# Fitting a nanobody to the S1 domain of exoribonuclease 2

How does a binder grip a surface that mixes flexible, positively charged lysines with hydrophobic side chains and exposed backbone? Each polar group it covers gives up water and needs a new partner, while the nonpolar patches need a close fit. That is the problem posed by this site on the S1 motif domain of exoribonuclease 2 from Buchnera aphidicola subsp. Cinara cedri.

Target sequence: KKKYQANIIDISKGGIKARLLKTGAYIFIPVTYIHKIRHELNLNSEKGIIYIKNKIYYKVSDIIIVSLLKINNGNKKIIATMI

Starting nanobody (VHH) sequence: QVQLVESGGGLVQAGGSLRLSCAASGRTSSINFMGWYRQAPGKQRELVAAILGPPYTEYGDFVKGRFTISRGNAKNTVYLQMNSLSVEDTAVYYCAASYGFNDFIDFGDVSTYDYWGQGTQVTVSS

The predicted pose of the binder on its target:
């Protein structure tokens, strides 16, 4: 399972927008791929922070580790999951 | 330039615990991730644990839940809590750090790390 580094650039109610660390390609982590238990997850887009069990877990500018799931050739959108 | 200094090593009885610390100084803002490696006599260095900001951690297979890596509040310090130690854990433990500016990453590859400490000896007696 290949591991990739990405920098979080935006947090929204739908998930995380990030860029691969060296190439800068945009990736998206849907909310369902951030954390297994949805009711434990709180995304605050205004603060750019994601809480899990009421603790700060991810924030804008963090470097995170993901796996790449698919590439939409039409719009070249890469979907990823937290690992 | 970054300098890494390990501390906390020593002699411990089998079944015991030790807590290793690694302090980074210098241009520490460029450090992306840090980890611990170990090297027993006649063996290659092997990954013990790596941490890339919370919440990502990775451990060598031999750890089997006995060790925990963590990072201090200022992110210039990394710790390794070692529990349930056995004679097979006897080795020099090295702190390592990387600025890690790559898409793909392999935490177990020694060439990934840009800076290394001098090492601290851990000796587990039966």
């Amino acid at each position: 399972k290949k591991k990739y580094q990405a920098n979080i650039i935006d947090i929204s109610k739908g998930g995380i927008k990030a860029r691969l660390l060296k190439t800068g390609a945009y990736i998206f982590i849907p909310v369902t791929y951030i954390h297994k238990i949805r009711h434990e997850l709180n995304l605050n887009s205004e603060k750019g922070i994601i809480y899990i069990k009421n603790k700060i877990y991810y924030k804008v500018s963090d470097i995170i580790i993901v796996s790449l799931l698919k590439i939409n050739n039409g719009n070249k959108k890469i979907i990823a999951t937290m690992i | 330039q970054v300098q890494l200094v390990e501390s906390g090593g020593g002699l411990v009885q089998a079944g015991g615990s030790l807590r290793l610390s690694c302090a980074a100084s210098g241009r520490t803002s460029s450090i992306n991730f840090m980890g611990w490696y170990r090297q027993a006599p006649g063996k290659q260095r092997e990954l013990v644990a790596a941490i890339l900001g919370p919440p990502y951690t990775e451990y060598g297979d031999f750890v089997k839940g006995r060790f925990t890596i963590s990072r201090g509040n200022a992110k210039n310090t990394v710790y390794l809590q070692m529990n349930s130690l056995s004679v097979e854990d006897t080795a020099v433990y090295y702190c390592a750090a990387s600025y890690g500016f790559n898409d793909f990453i392999d935490f177990g590859d020694v060439s990934t790390y840009d800076y290394w400490g001098q090492g601290t000896q851990v000796t587990v007696s039966s």

Nothing here was measured: the structures and the outcomes are all computed predictions. Residues are numbered sequentially along each chain, not by an antibody scheme. Each design in this ranked series makes one replacement in the nanobody and is compared with the current lead, the best design so far.

## 1. I105V

Problem: Binder Ile105 in CDR3 pairs its backbone with that of target Lys3 and rests against Lys3 and Gln5. Does I105V improve predicted binding over the starting design?

Solution: Yes, an improvement is predicted, and this design becomes the current lead. Val105 keeps the same contacts, so they do not explain the gain. The smaller branched side chain may simply fit more easily.

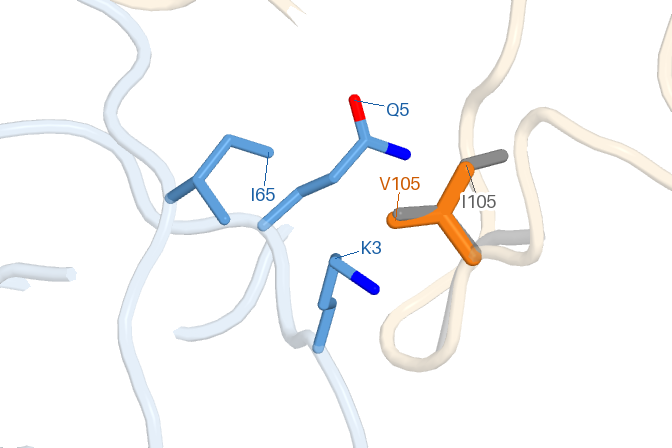
I105V beside target Lys3, Gln5 and Ile65, with the old side chain gray, the new one orange and target residues blue. Throughout, dashed lines are the polar contacts of just the one model drawn; the description keeps to bonds found in a majority of the models.

## 2. D103E

Problem: Binder Asp103 in CDR3 pairs backbones with target Gln5 and nestles against Leu20, Lys22 and Thr23. It also hydrogen-bonds to the Thr23 side chain and the backbone of Leu21, Lys22 and Thr23. What happens to binding with D103E?

Solution: It is predicted to fall sharply, and the current lead stands. The design has no reliable bound arrangement. Glutamate keeps the charge, but its extra methylene probably pushes the carboxylate out of register with the target loop.

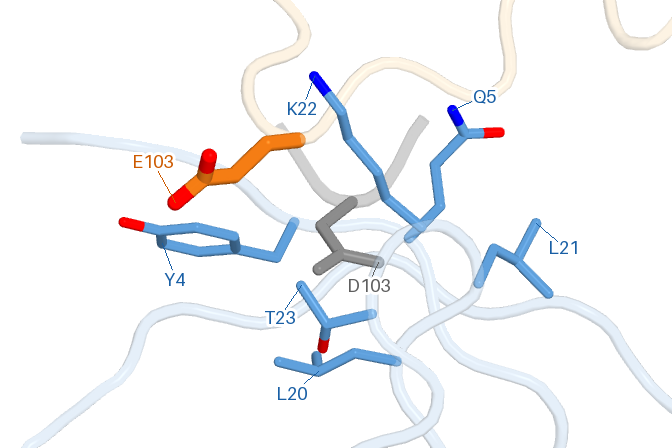
D103E with target Tyr4, Gln5 and Leu20 through Thr23.

## 3. N32P

Problem: Binder Asn32 in CDR1 hydrogen-bonds to target Gln5. Would N32P be expected to raise or lower binding relative to the current lead?

Solution: Lower it greatly, by prediction, so Asn32 stays. The nanobody cannot be placed with confidence. Proline lacks the side-chain amide and restricts the backbone, and either could be responsible.

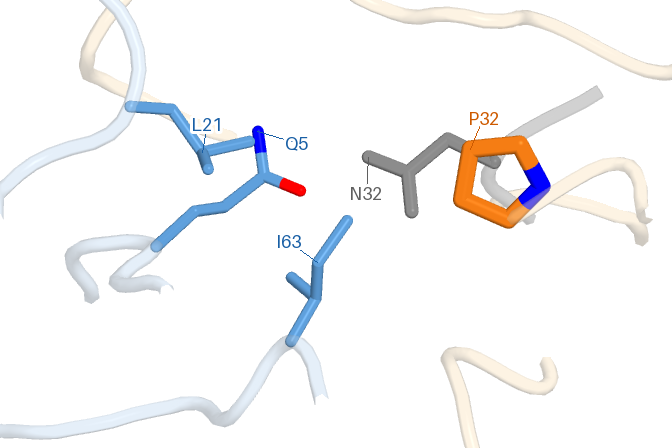
N32P laid onto the earlier design's pose, near target Gln5, Leu21 and Ile63.

## 4. F104E

Problem: Binder Phe104 in CDR3 lies against target Lys2. Compared with the current lead, does F104E have better predicted binding?

Solution: Yes, modelled binding improves, and F104E is carried forward alongside I105V. Glu104 contacts both Lys2 and Tyr4 of the target. No salt bridge appears, so the benefit may come from having a flexible polar side chain, in place of a ring, beside this lysine-rich stretch.

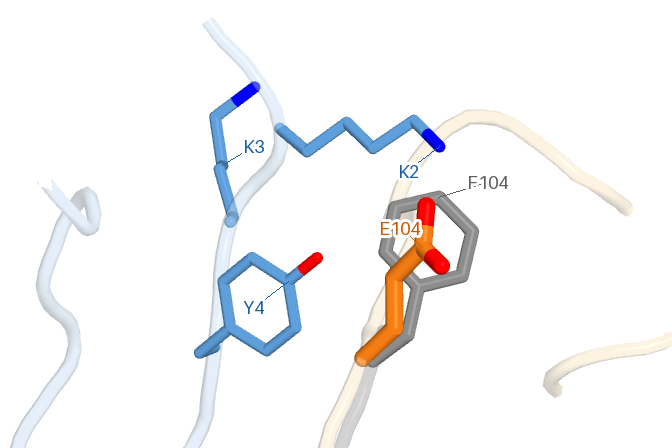
F104E with target Lys2, Lys3 and Tyr4.

## 5. N32D

Problem: N32D puts an acid of similar shape in place of binder Asn32, which hydrogen-bonds to target Gln5. Is this a predicted improvement?

Solution: No, a large regression is predicted, and the replacement is dropped. No dependable complex emerges. The aspartate side chain can accept hydrogen bonds but cannot donate them, which suggests that the amide's donor group matters here.

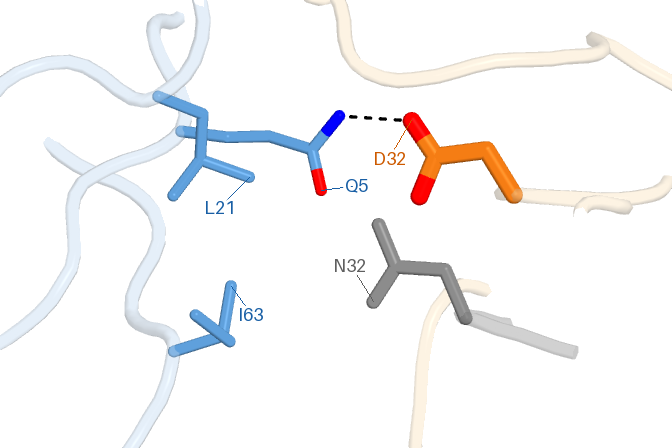
D32 in place of Asn32 (N32D), with target Gln5, Leu21 and Ile63.

## 6. D103S

Problem: Binder Asp103 hydrogen-bonds along the target loop from Leu21 to Thr23. What happens to binding when D103S substitutes a small, neutral hydroxyl side chain?

Solution: Predicted binding drops steeply, leaving the current lead in place. The design's position on the target is uncertain. Serine is polar, but probably too short to reach, and a hydroxyl cannot match a carboxylate in gathering several donors.

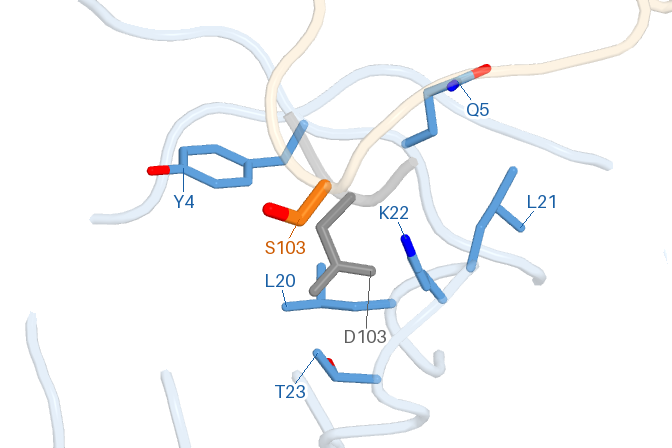
D103S laid onto the earlier design's pose, with target Tyr4, Gln5 and Leu20 through Thr23.

## 7. F101D

Problem: In the current lead, binder Phe101 in CDR3 leans on target Leu21. Would F101D be expected to raise or lower binding?

Solution: Raise it, according to the prediction, and F101D joins the current lead. Asp101 still touches Leu21 and adds a salt bridge and a backbone-to-backbone hydrogen bond with target Lys22. Elsewhere, binder Pro55 picks up target Tyr58, while binder Tyr56 loses target Ile83. The likely source of the gain is the pairing with Lys22, whose positive charge suits an acid.

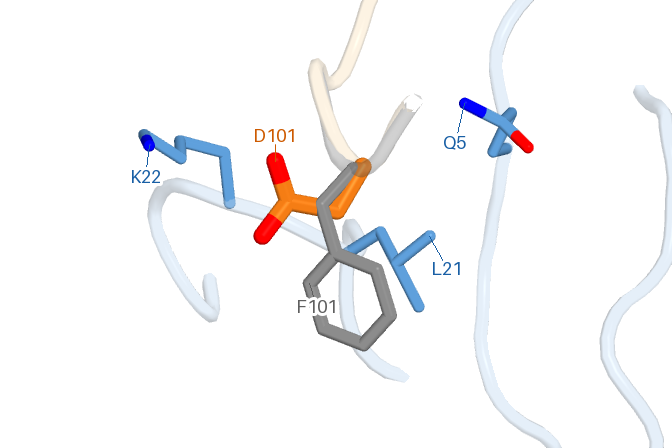
F101D with target Gln5, Leu21 and Lys22.

## 8. F33I

Problem: Binder Phe33 in CDR1 only grazes target Gln5. Does F33I improve modelled binding over the current lead?

Solution: No, modelled binding declines, so Phe33 stays. Ile33 is just as peripheral, but binder Asp101 loses its contact with target Leu21 and its salt bridge to Lys22. The ring may help hold CDR3 in position, showing how a residue could matter while hardly meeting the target.

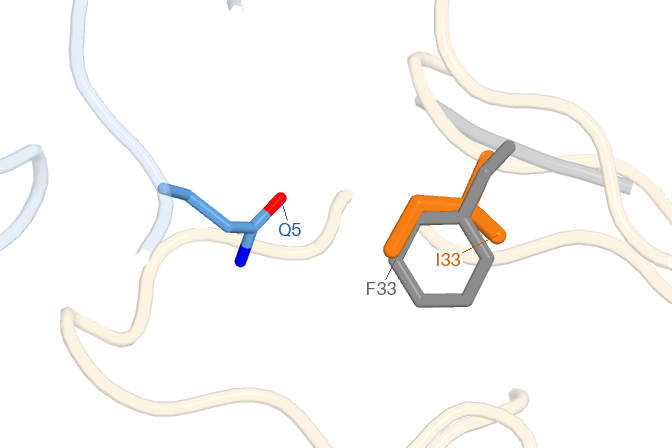
F33I with target Gln5.

## 9. E104Q

Problem: Binder Glu104 sits against target Lys2 and Tyr4. Does E104Q, which keeps the shape and removes the charge, represent a predicted improvement?

Solution: No, predicted binding is neither better nor worse, and Glu104 is retained. Gln104 touches the same residues, and binder Tyr56 regains target Ile83. A polar side chain of this length seems sufficient, with or without a charge.

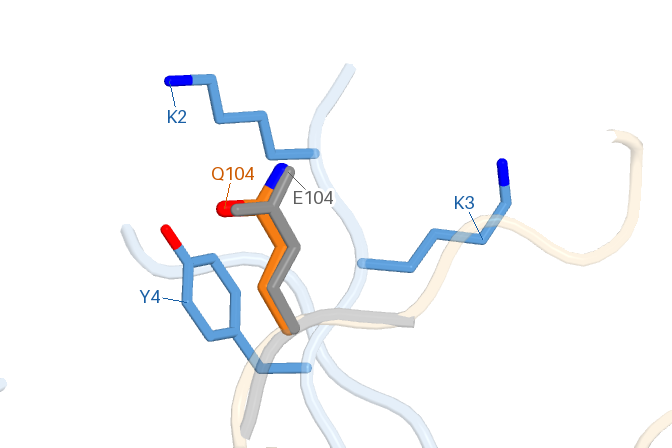
E104Q with target Lys2, Lys3 and Tyr4.

## 10. P54G

Problem: Binder Pro54 in CDR2 has no consistent contact with the target. What happens to binding when P54G loosens the backbone?

Solution: It is expected to stay put, and the current lead is unchanged. Gly54 merely brushes target Asp62 and Ile63. The interface apparently depends little on proline's rigidity at this position.

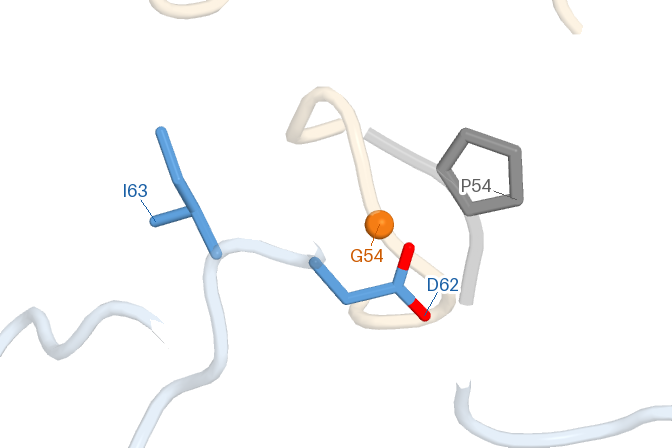
P54G with the old binder laid onto the new pose, near target Asp62 and Ile63.

## 11. N102L

Problem: Binder Asn102 in CDR3 hydrogen-bonds through its backbone to target Gln5. Would N102L be expected to raise or lower binding?

Solution: Lower it, by a wide predicted margin, so Asn102 stays. Leu102 preserves the bond to Gln5, but neighbouring Asp101 loses its contact with target Leu21 and its backbone pairing with Lys22. Asparagine may support a local loop shape that leucine does not.

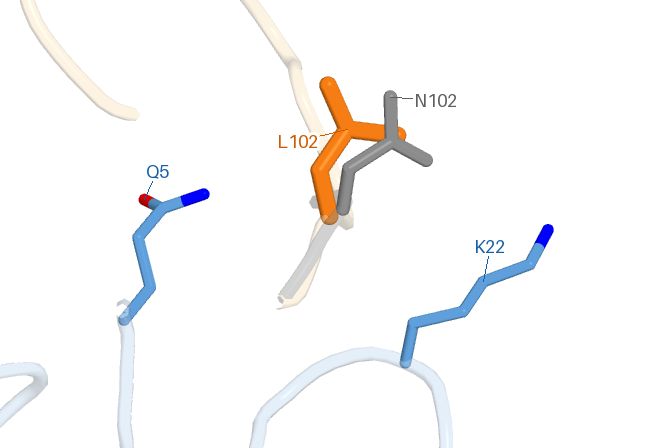
N102L with target Gln5 and Lys22.

## 12. D103I

Problem: D103I puts a branched hydrocarbon where binder Asp103 meets target Leu20 through Thr23. Is predicted binding better than in the current lead?

Solution: No, computed binding declines severely, and the design is set aside. It yields no trustworthy placement on the target. Isoleucine offers the loop no side-chain hydrogen bonds. Together with glutamate and serine, it suggests that this spot needs both a carboxylate and the exact reach of aspartate.

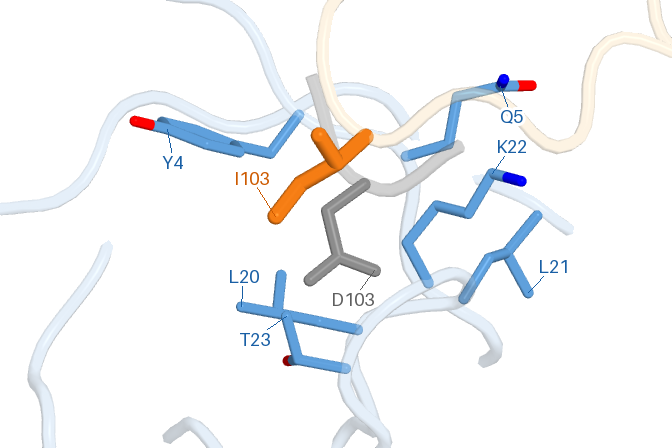
D103I with target Tyr4, Gln5 and Leu20 through Thr23.

## 13. E58I

Problem: Binder Glu58 in CDR2 forms a salt bridge with target Lys3. Does E58I improve predicted binding?

Solution: No, the prediction is a major regression, and Glu58 stays. How this design would sit on the target is unresolved. Isoleucine cannot pair with the lysine's charge, so the missing salt bridge is the probable cause.

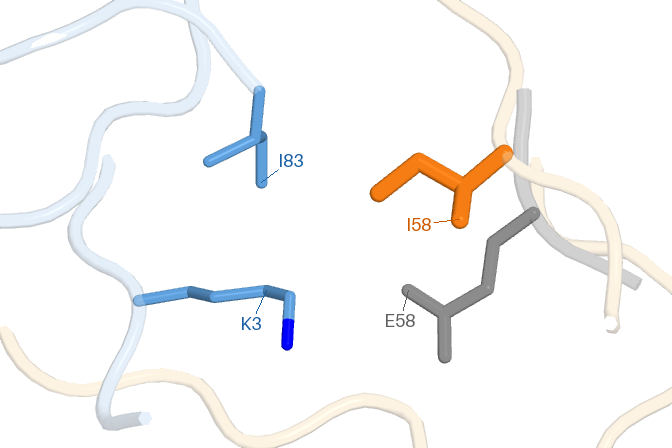
E58I with target Lys3 and Ile83.

## 14. G100T

Problem: The backbone of binder Gly100 in CDR3 hydrogen-bonds to target Gln5. What happens to binding when G100T adds a side chain?

Solution: Modelled binding holds about level, and the current lead keeps glycine. Thr100 makes the same backbone bond. There appears to be room for a small side chain, though little to gain from this one.

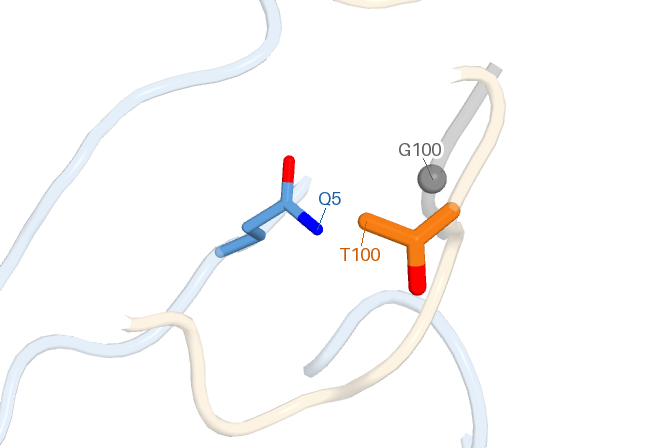
G100T with target Gln5.

## 15. P55A

Problem: Binder Pro55 in CDR2 rests on target Tyr57 and Tyr58. Would P55A be expected to raise or lower binding?

Solution: Neither; predicted binding is about the same, so Pro55 remains. Ala55 touches both tyrosines, and binder Leu52, Pro54 and Tyr56 gain contacts with target Ile64, Asp62 and Ile83, respectively. A small nonpolar side chain seems enough here, and extra contacts need not mean a better design.

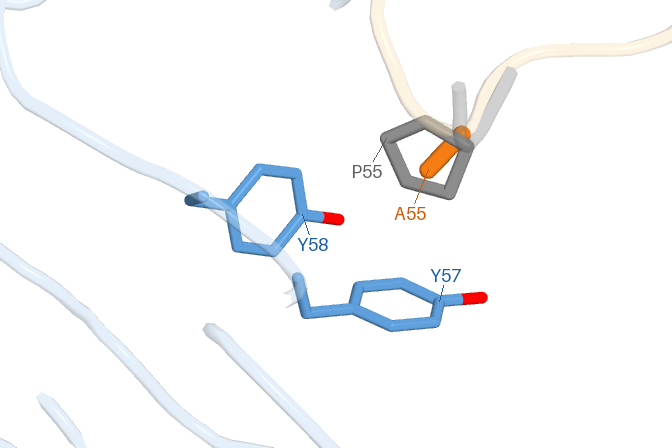
P55A with target Tyr57 and Tyr58.

## 16. E58Y

Problem: E58Y exchanges binder Glu58, the salt-bridge partner of target Lys3, for an aromatic residue. Does predicted binding improve on the current lead?

Solution: No, it is predicted to decline heavily, and the replacement is not kept. Binder Tyr58 lies against target Lys3 and Ile65, and binder Tyr56 gains target Ile64. However, the salt bridge is gone, and binder Leu52, Pro55 and Phe107 lose target Ile63, Tyr58 and Ile65, respectively. As with isoleucine, the lost charge is the likely cause, perhaps compounded here by bulk.

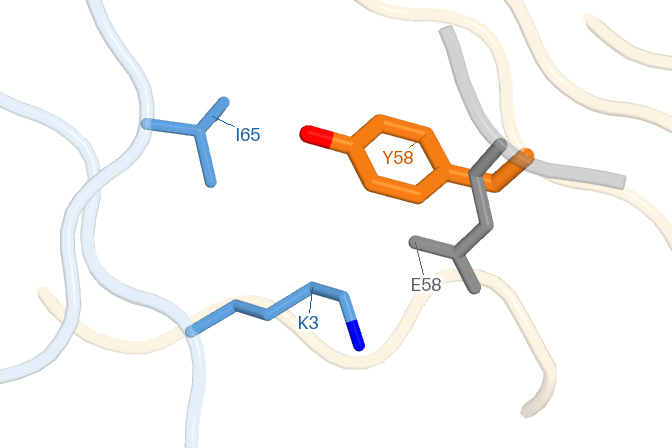
E58Y with target Lys3 and Ile65.

## The final design and what the target asks for

The best design overall is design 7, carrying F101D/F104E/I105V. Its predicted binding is far better than that of the start, and its interface is modelled with confidence.

Final sequence: QVQLVESGGGLVQAGGSLRLSCAASGRTSSINFMGWYRQAPGKQRELVAAILGPPYTEYGDFVKGRFTISRGNAKNTVYLQMNSLSVEDTAVYYCAASYGDNDEVDFGDVSTYDYWGQGTQVTVSS

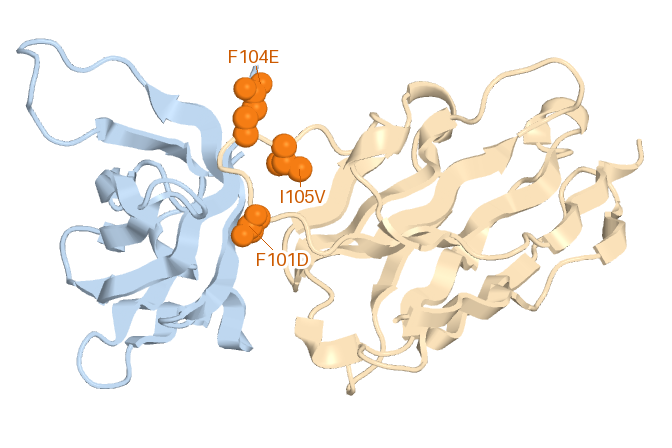
The whole final complex, with the target pale blue, the binder pale orange and the side chains that differ from the start as orange spheres.

The predictions favor a CDR3 that pairs its backbone with target Lys3, Gln5 and Lys22 and presents short acids to the target loop from Leu21 to Thr23. Binder Asp103 supplies the hydrogen-bond network, Asp101 pairs with target Lys22, and Asn102 appears to shape the backbone between them. At binder position 104, glutamate is preferred to phenylalanine and glutamine does about as well, while at 105 valine is preferred to isoleucine.

Outside CDR3, the predictions favor the amide of binder Asn32 for target Gln5, the acid of binder Glu58 for target Lys3, and the ring of binder Phe33, probably as loop support. Binder Leu52, Tyr56 and Phe107 cover the hydrophobic patch around target Ile65, though no replacement tests them. Binder positions 54, 55 and 100 tolerate the small residues tried.

The changes to avoid, on these predictions, are altering the reach or charge of binder Asp103, removing the amide at 32 or 102, and trading the salt bridge at 58 for nonpolar or aromatic packing.